# Mutational analysis of an antibody Fv modelled against ClpS

A largely helical surface that mixes carboxylates, amides and exposed hydrophobic side chains poses a chemical problem: a binder must cover the nonpolar patches without leaving nearby polar groups stripped of water and unpaired. The site examined here was such a surface, on the ATP-dependent Clp protease adapter protein ClpS from the Bacteroidota/Chlorobiota group.

Target sequence: MSVIEKTQEIAEVEELLVDQFDLMLYNDDVNTFDHVINQLVKYCDHNVIQAEQCAYIVHHNGKCQVKHGEYDKLKPICEALLEKGLSAKIE

Starting Fv: VH: QVQLVESGPEMRKPGESLKISCKTSGYNLKDYPIAWVRQLPGKGLQWMGIIDYQYSFKRYHPSVQGHVTMSTDSSLTTAYLQWSSLKASDTGIYYCAREDISEKLLVGLDSWGQGTLVTVSS VL: DIQLTQSPDSLAVSLGERATINCKSSQSLLFEDLKLQRLAWYQHKSGQPPKLLFFWGSTRASGVSDRFSGSGSGTDFTLTIDNLQAEDVALYYCQHSYMSLYNFGQGTKLEIK

Binder residues carry the prefix HC (heavy chain) or LC (light chain) and are numbered sequentially along each chain; unprefixed residues belong to the target. Nothing was measured in the laboratory: the structures were predicted, and every effect was judged from the computed interface. Each mutant was compared with its parent, the best design up to that point.

## 1. HC D52Q and LC Y102W

In the starting design, HC Asp52 (CDR-H2) hydrogen-bonded to Asn47, and LC Tyr102 (CDR-L3) to Glu52. Replacing both gave a mutant that ranked worse. Its placement was uncertain; either larger side chain could have disrupted a hydrogen bond.

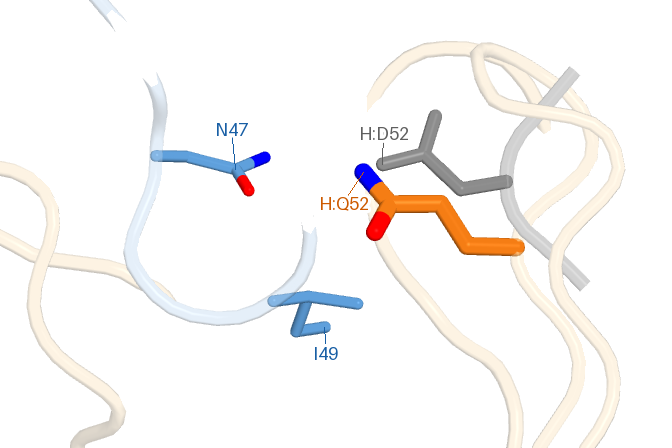
HC D52Q beside Asn47 and Ile49, with the old side chain gray, the new one orange and target residues blue. Each close-up shows one of several predicted models, with close polar atoms joined by dashes; a bond that most other predictions lack is treated as absent in the text.

## 2. HC F57W, LC F31I and LC Y98F

HC Phe57 lay against Ile49 and Gln53, LC Phe31 (CDR-L1) covered Asp34 and Asn38, and LC Tyr98 grazed Phe33, Asp34 and Glu52. Together these mutations were expected to hurt greatly. No reliable complex emerged, and their effects could not be separated.

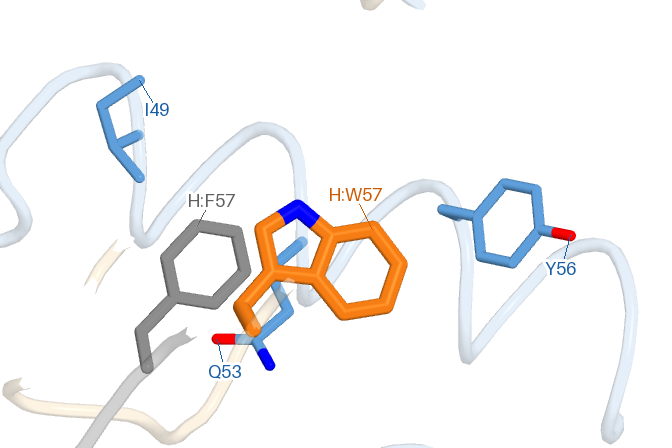
HC F57W with Ile49, Gln53 and Tyr56.

## 3. LC Y102T

Here only LC Tyr102, a hydrogen-bond partner of Glu52, was changed. The mutant ranked worse and could not be placed with confidence. Threonine retains a hydroxyl, but probably holds it too near the backbone to reach the carboxylate.

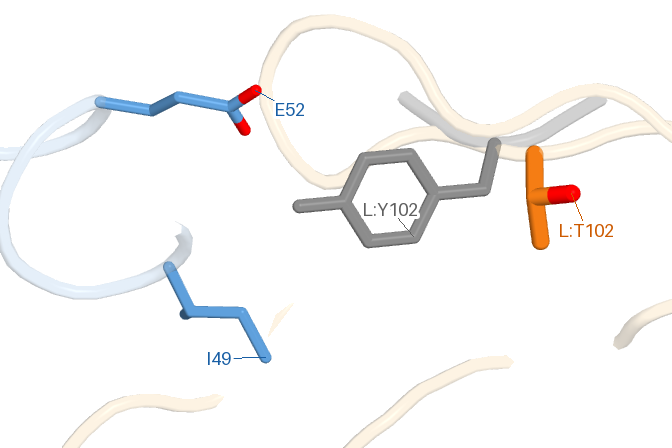
LC Y102T with Ile49 and Glu52.

## 4. HC Y55K

Lysine replaced HC Tyr55, which rested on Asn47 and Gln50. The ranking hardly moved, and the parent was retained. HC Lys55 still touched Gln50 and engaged Asp45 through a salt bridge and a hydrogen bond to its backbone, while HC Lys104 lost its packing against Asp45. Gains and losses may have cancelled.

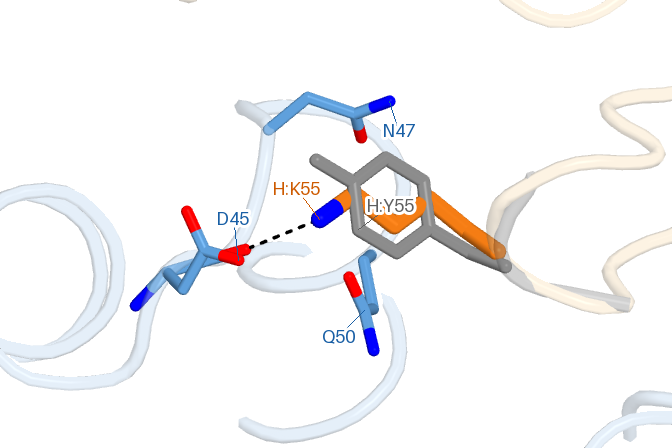
HC Y55K with Asp45, Asn47 and Gln50, the old binder overlaid on the new pose.

## 5. HC K104Y and LC M99Y

HC Lys104 (CDR-H3) contacted Val41 and Asn47, formed a salt bridge with Asp45 and shared a main-chain hydrogen bond with Val48. LC Met99 lay against Phe33 and Glu52, hydrogen-bonding to the latter through its backbone. Tyrosine at both positions was expected to hurt. The complex was poorly defined; the lost charge or the bulk of either ring could have been responsible.

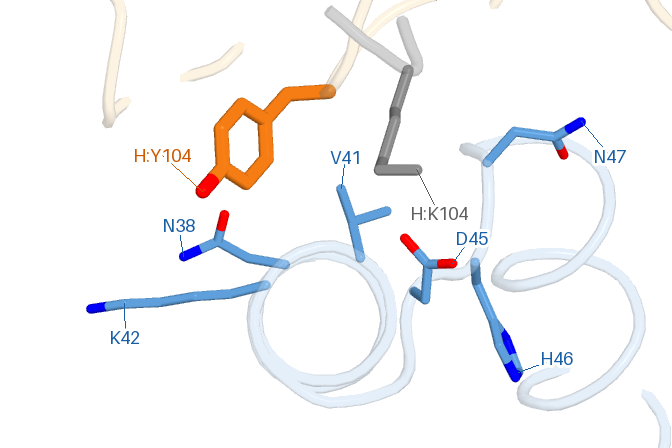
HC K104Y with Asn38, Val41, Lys42, Asp45, His46 and Asn47, the mutant overlaid on the parent's pose.

## 6. LC F31D

Aspartate took the place of the LC Phe31 ring over Asp34 and Asn38. This single mutation ranked far worse and left no dependable pose. Loss of the broad aromatic contact was the likely cause, perhaps compounded by repulsion from Asp34.

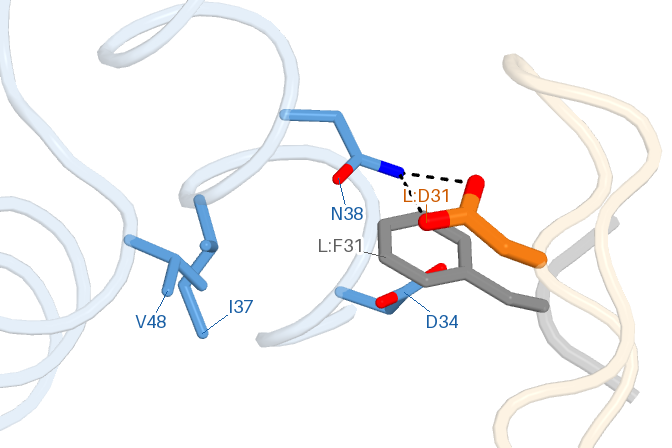
LC F31D with Asp34, Ile37, Asn38 and Val48.

## 7. LC F31R, LC D33F and LC L34Q

All three original residues met Asn38: LC Phe31 covered it along with Asp34, LC Asp33 hydrogen-bonded to it, and LC Leu34 brushed it. The mutant fell far below the parent, with no trustworthy arrangement of the chains. Offering Asp34 a positive charge did not rescue a loop that had lost both the original ring and a hydrogen-bond acceptor.

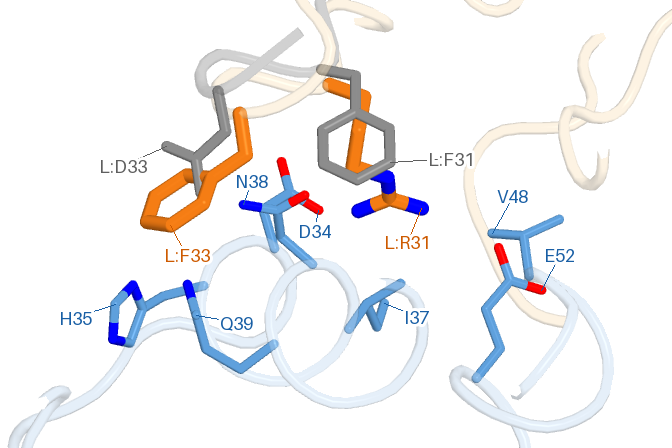
LC F31R and LC D33F with Asp34, His35, Ile37, Asn38 and neighbours, the mutant overlaid on the parent's pose.

## 8. LC F31E, LC L34D and LC S97L

LC Phe31, over Asp34 and Asn38, was mutated with two marginal residues, LC Leu34 near Asn38 and LC Ser97 near Glu52. Again the mutant ranked far worse and its position was unresolved. Nonpolar, acidic and basic replacements of LC Phe31 had all accompanied large losses, suggesting that the ring itself mattered, although only aspartate was tested alone.

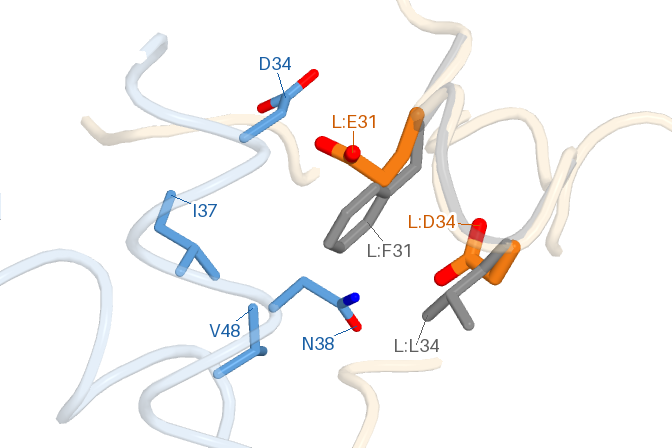
LC F31E and LC L34D with Asp34, Ile37, Asn38 and Val48, the mutant overlaid on the parent's pose.

## 9. LC S100L

LC Ser100 (CDR-L3) hydrogen-bonded to Glu52 through its backbone. Leucine here was expected to help, and the mutant became the parent. LC Leu100 kept that bond and settled against Ile49, Glu52 and Gln53, apparently adding nonpolar contact where serine had offered little.

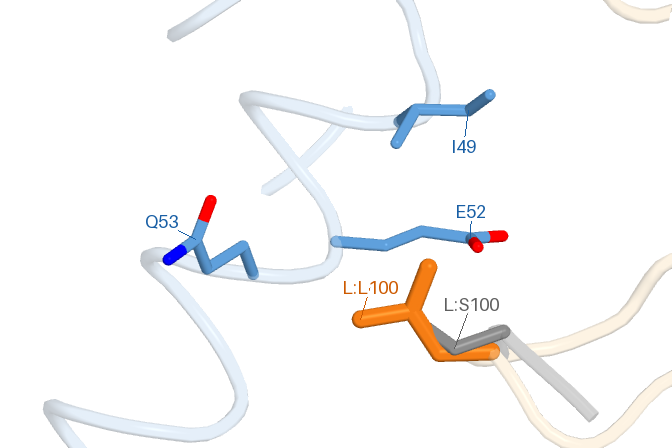
LC S100L with Ile49, Glu52 and Gln53.

## 10. HC R59N and LC Y98H

In this parent, HC Arg59 leaned on Tyr56, and LC Tyr98 skimmed Phe33, Asp34 and Glu52. The pair of mutations made no clear difference and was dropped. HC Asn59 had no persistent contact, and LC His98 remained peripheral. LC Leu100 reached Tyr56, possibly compensating, while LC Met99 lost its packing against Glu52.

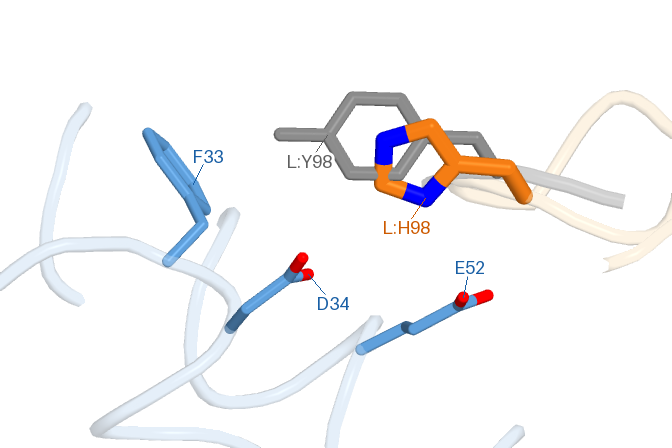
LC Y98H with Phe33, Asp34 and Glu52.

## 11. HC I101L and HC L105Y

Within CDR-H3, HC Ile101 rested on Asn47, whereas HC Leu105 only just reached Val48. The double mutant ranked better, and both mutations were carried forward. HC Tyr105 lay against Val41 and Val48 and hydrogen-bonded to Asn38, while HC Leu101 drew back from Asn47. Tyrosine suits such a mixed patch and was the more plausible contributor, but was not tested alone.

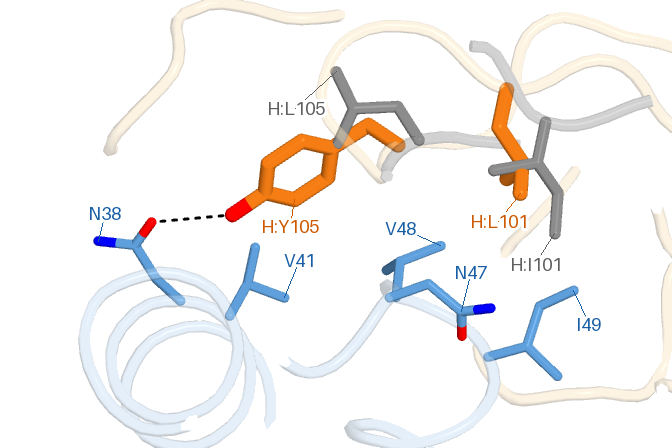
HC L105Y and HC I101L with Asn38, Val41, Asn47, Val48 and Ile49.

## 12. HC F57Y and HC R59K

HC Phe57 contacted Ile49 and Gln53, and HC Arg59 now only grazed Tyr56. These conservative mutations left the ranking level, so the parent stood. HC Tyr57 preserved the ring's contacts and added a hydrogen bond to Gln53. That gain was perhaps offset as HC Lys59 disengaged and LC Leu100 left Ile49.

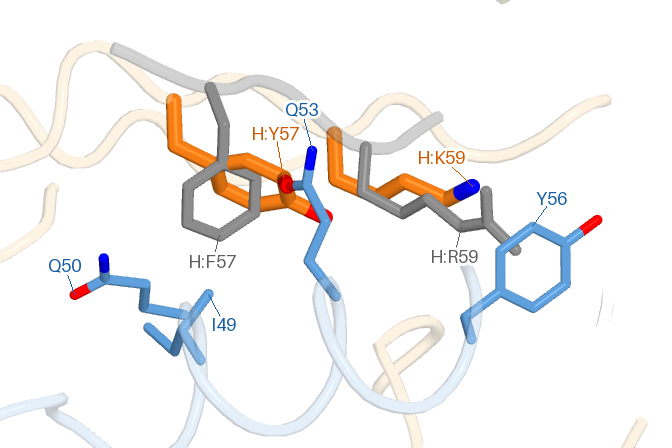
HC F57Y and HC R59K with Ile49, Gln50, Gln53 and Tyr56.

## 13. LC R38H and LC L100D

LC Arg38 formed a salt bridge with Asp34, and LC Leu100 lay against Ile49, Glu52 and Gln53. Their joint replacement was expected to hurt severely. No credible pose remained. Histidine is shorter than arginine and mostly neutral, and aspartate would bring negative charge beside Glu52, so either could have contributed.

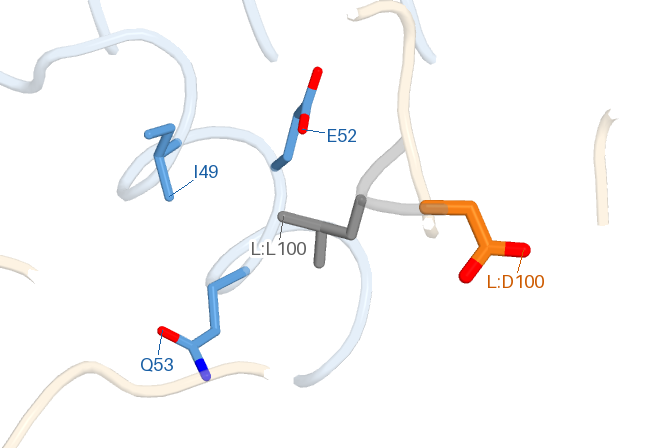
LC L100D with Ile49, Glu52 and Gln53.

## 14. HC R59K and LC Y102F

Mutation of HC Arg59, at the edge of Tyr56, was paired with removal of the LC Tyr102 hydroxyl that bonded to Glu52. The result ranked far worse. Neither new residue held a steady contact; LC Met99 lost packing with Glu52 and LC Leu100 with Gln53, although CDR-L1 gained contacts with His35 and Asn38. Since HC R59K had been tolerated in mutant 12, the missing hydroxyl was the likelier cause.

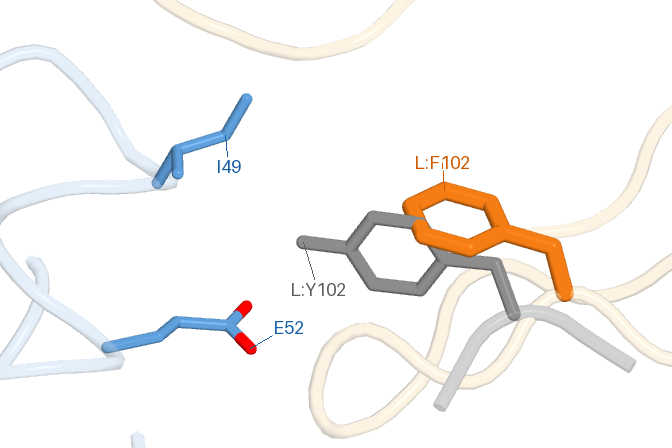
LC Y102F with Ile49 and Glu52.

## 15. LC Y102K

Lysine alone was substituted for LC Tyr102, opposite Glu52. This mutant ranked far below the parent. Despite its complementary charge, LC Lys102 found no lasting partner, and HC Lys104 lost its interactions with Asp45, Asn47 and Val48. Taken together, the replacements at LC 102 suggested that Glu52 needed a hydroxyl held at tyrosine's reach.

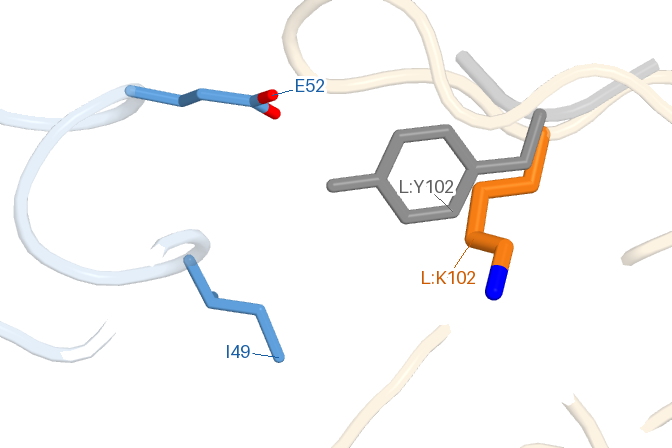
LC Y102K with Ile49 and Glu52.

## 16. HC Y53P, HC Y55N and LC L34V

HC Tyr55 touched Asn47 and Gln50 and, in this parent, hydrogen-bonded to the Asp45 backbone; HC Tyr53 and LC Leu34 made no sustained contact. The combination was expected to help and became the parent. HC Asn55 hydrogen-bonded to Gln53, as did HC Asp52, which left Asn47. HC Phe57 exchanged Ile49 for Tyr56, and HC Tyr105 lost its bond to Asn38. HC Pro53 and LC Val34 stayed clear of the target. CDR-H2 appeared to have regrouped around Gln53, perhaps aided by proline's rigidity, but no single mutation could be credited.

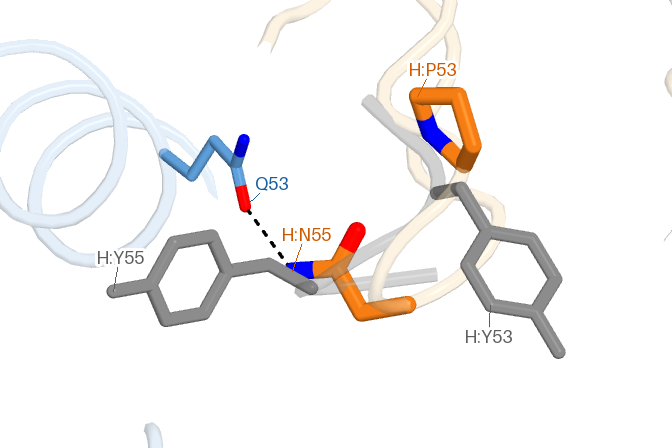
HC Y55N and HC Y53P with Gln53, the old binder overlaid on the new pose.

## 17. HC N55R, HC R59K and LC S97N

HC Asn55 bonded to Gln53, HC Arg59 rested on Tyr56, and LC Ser97 lightly touched Glu52. With all three replaced, the design ranked worse and was set aside. HC Arg55 bonded to Gln50 instead, HC Lys59 loosened from Tyr56, and LC Asn97 stayed marginal. HC Asp52 lost packing with Gln53, and HC Phe57 with Tyr56 and Ile57. This loosening of CDR-H2 probably outweighed new CDR-H3 contacts with Val41 and Val48.

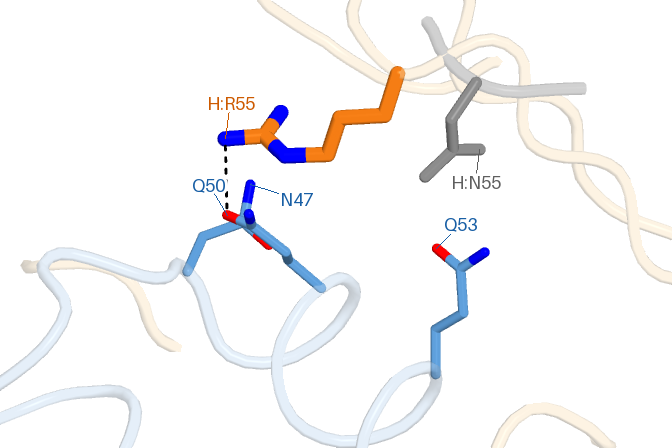
HC N55R with Asn47, Gln50 and Gln53.

## What the predictions favored

Mutant 16 was the best design, ranking far better than the start and giving a confidently predicted interface. It carried HC Y53P, HC Y55N, HC I101L, HC L105Y, LC L34V and LC S100L.

Final Fv: VH: QVQLVESGPEMRKPGESLKISCKTSGYNLKDYPIAWVRQLPGKGLQWMGIIDPQNSFKRYHPSVQGHVTMSTDSSLTTAYLQWSSLKASDTGIYYCAREDLSEKYLVGLDSWGQGTLVTVSS VL: DIQLTQSPDSLAVSLGERATINCKSSQSLLFEDVKLQRLAWYQHKSGQPPKLLFFWGSTRASGVSDRFSGSGSGTDFTLTIDNLQAEDVALYYCQHSYMLLYNFGQGTKLEIK

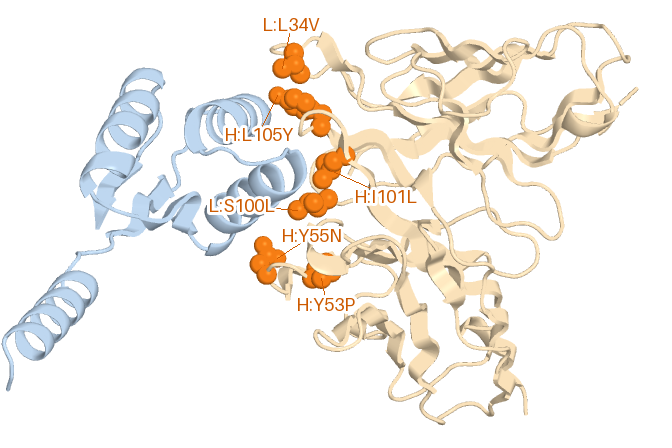
The final complex, with the target pale blue, the binder pale orange and side chains that differ from the start as orange spheres.

The predictions most clearly favored three light-chain features: phenylalanine at LC 31 over Asp34, Ile37 and Asn38; tyrosine at LC 102, hydrogen-bonded to Glu52; and leucine at LC 100, adding nonpolar contact beside Glu52 and Gln53.

Other preferences rested on combined mutations and were less certain. The best model paired Asp34 with LC Arg38, Asp45 with HC Lys104, and Asn38 with LC Asp33. It placed LC Met99 against Phe33, HC Tyr105 against Val48, an aromatic ring at HC 57 against Tyr56 and Ile57, and short polar side chains at HC 52 and HC 55 against Gln53.

Changes to avoid were loss of the LC 31 ring or the LC 102 tyrosine and, more tentatively, new carboxylates near Asp34 or Glu52 and removal of the existing salt bridges. An added salt bridge or hydrogen bond did not by itself ensure a better predicted interface.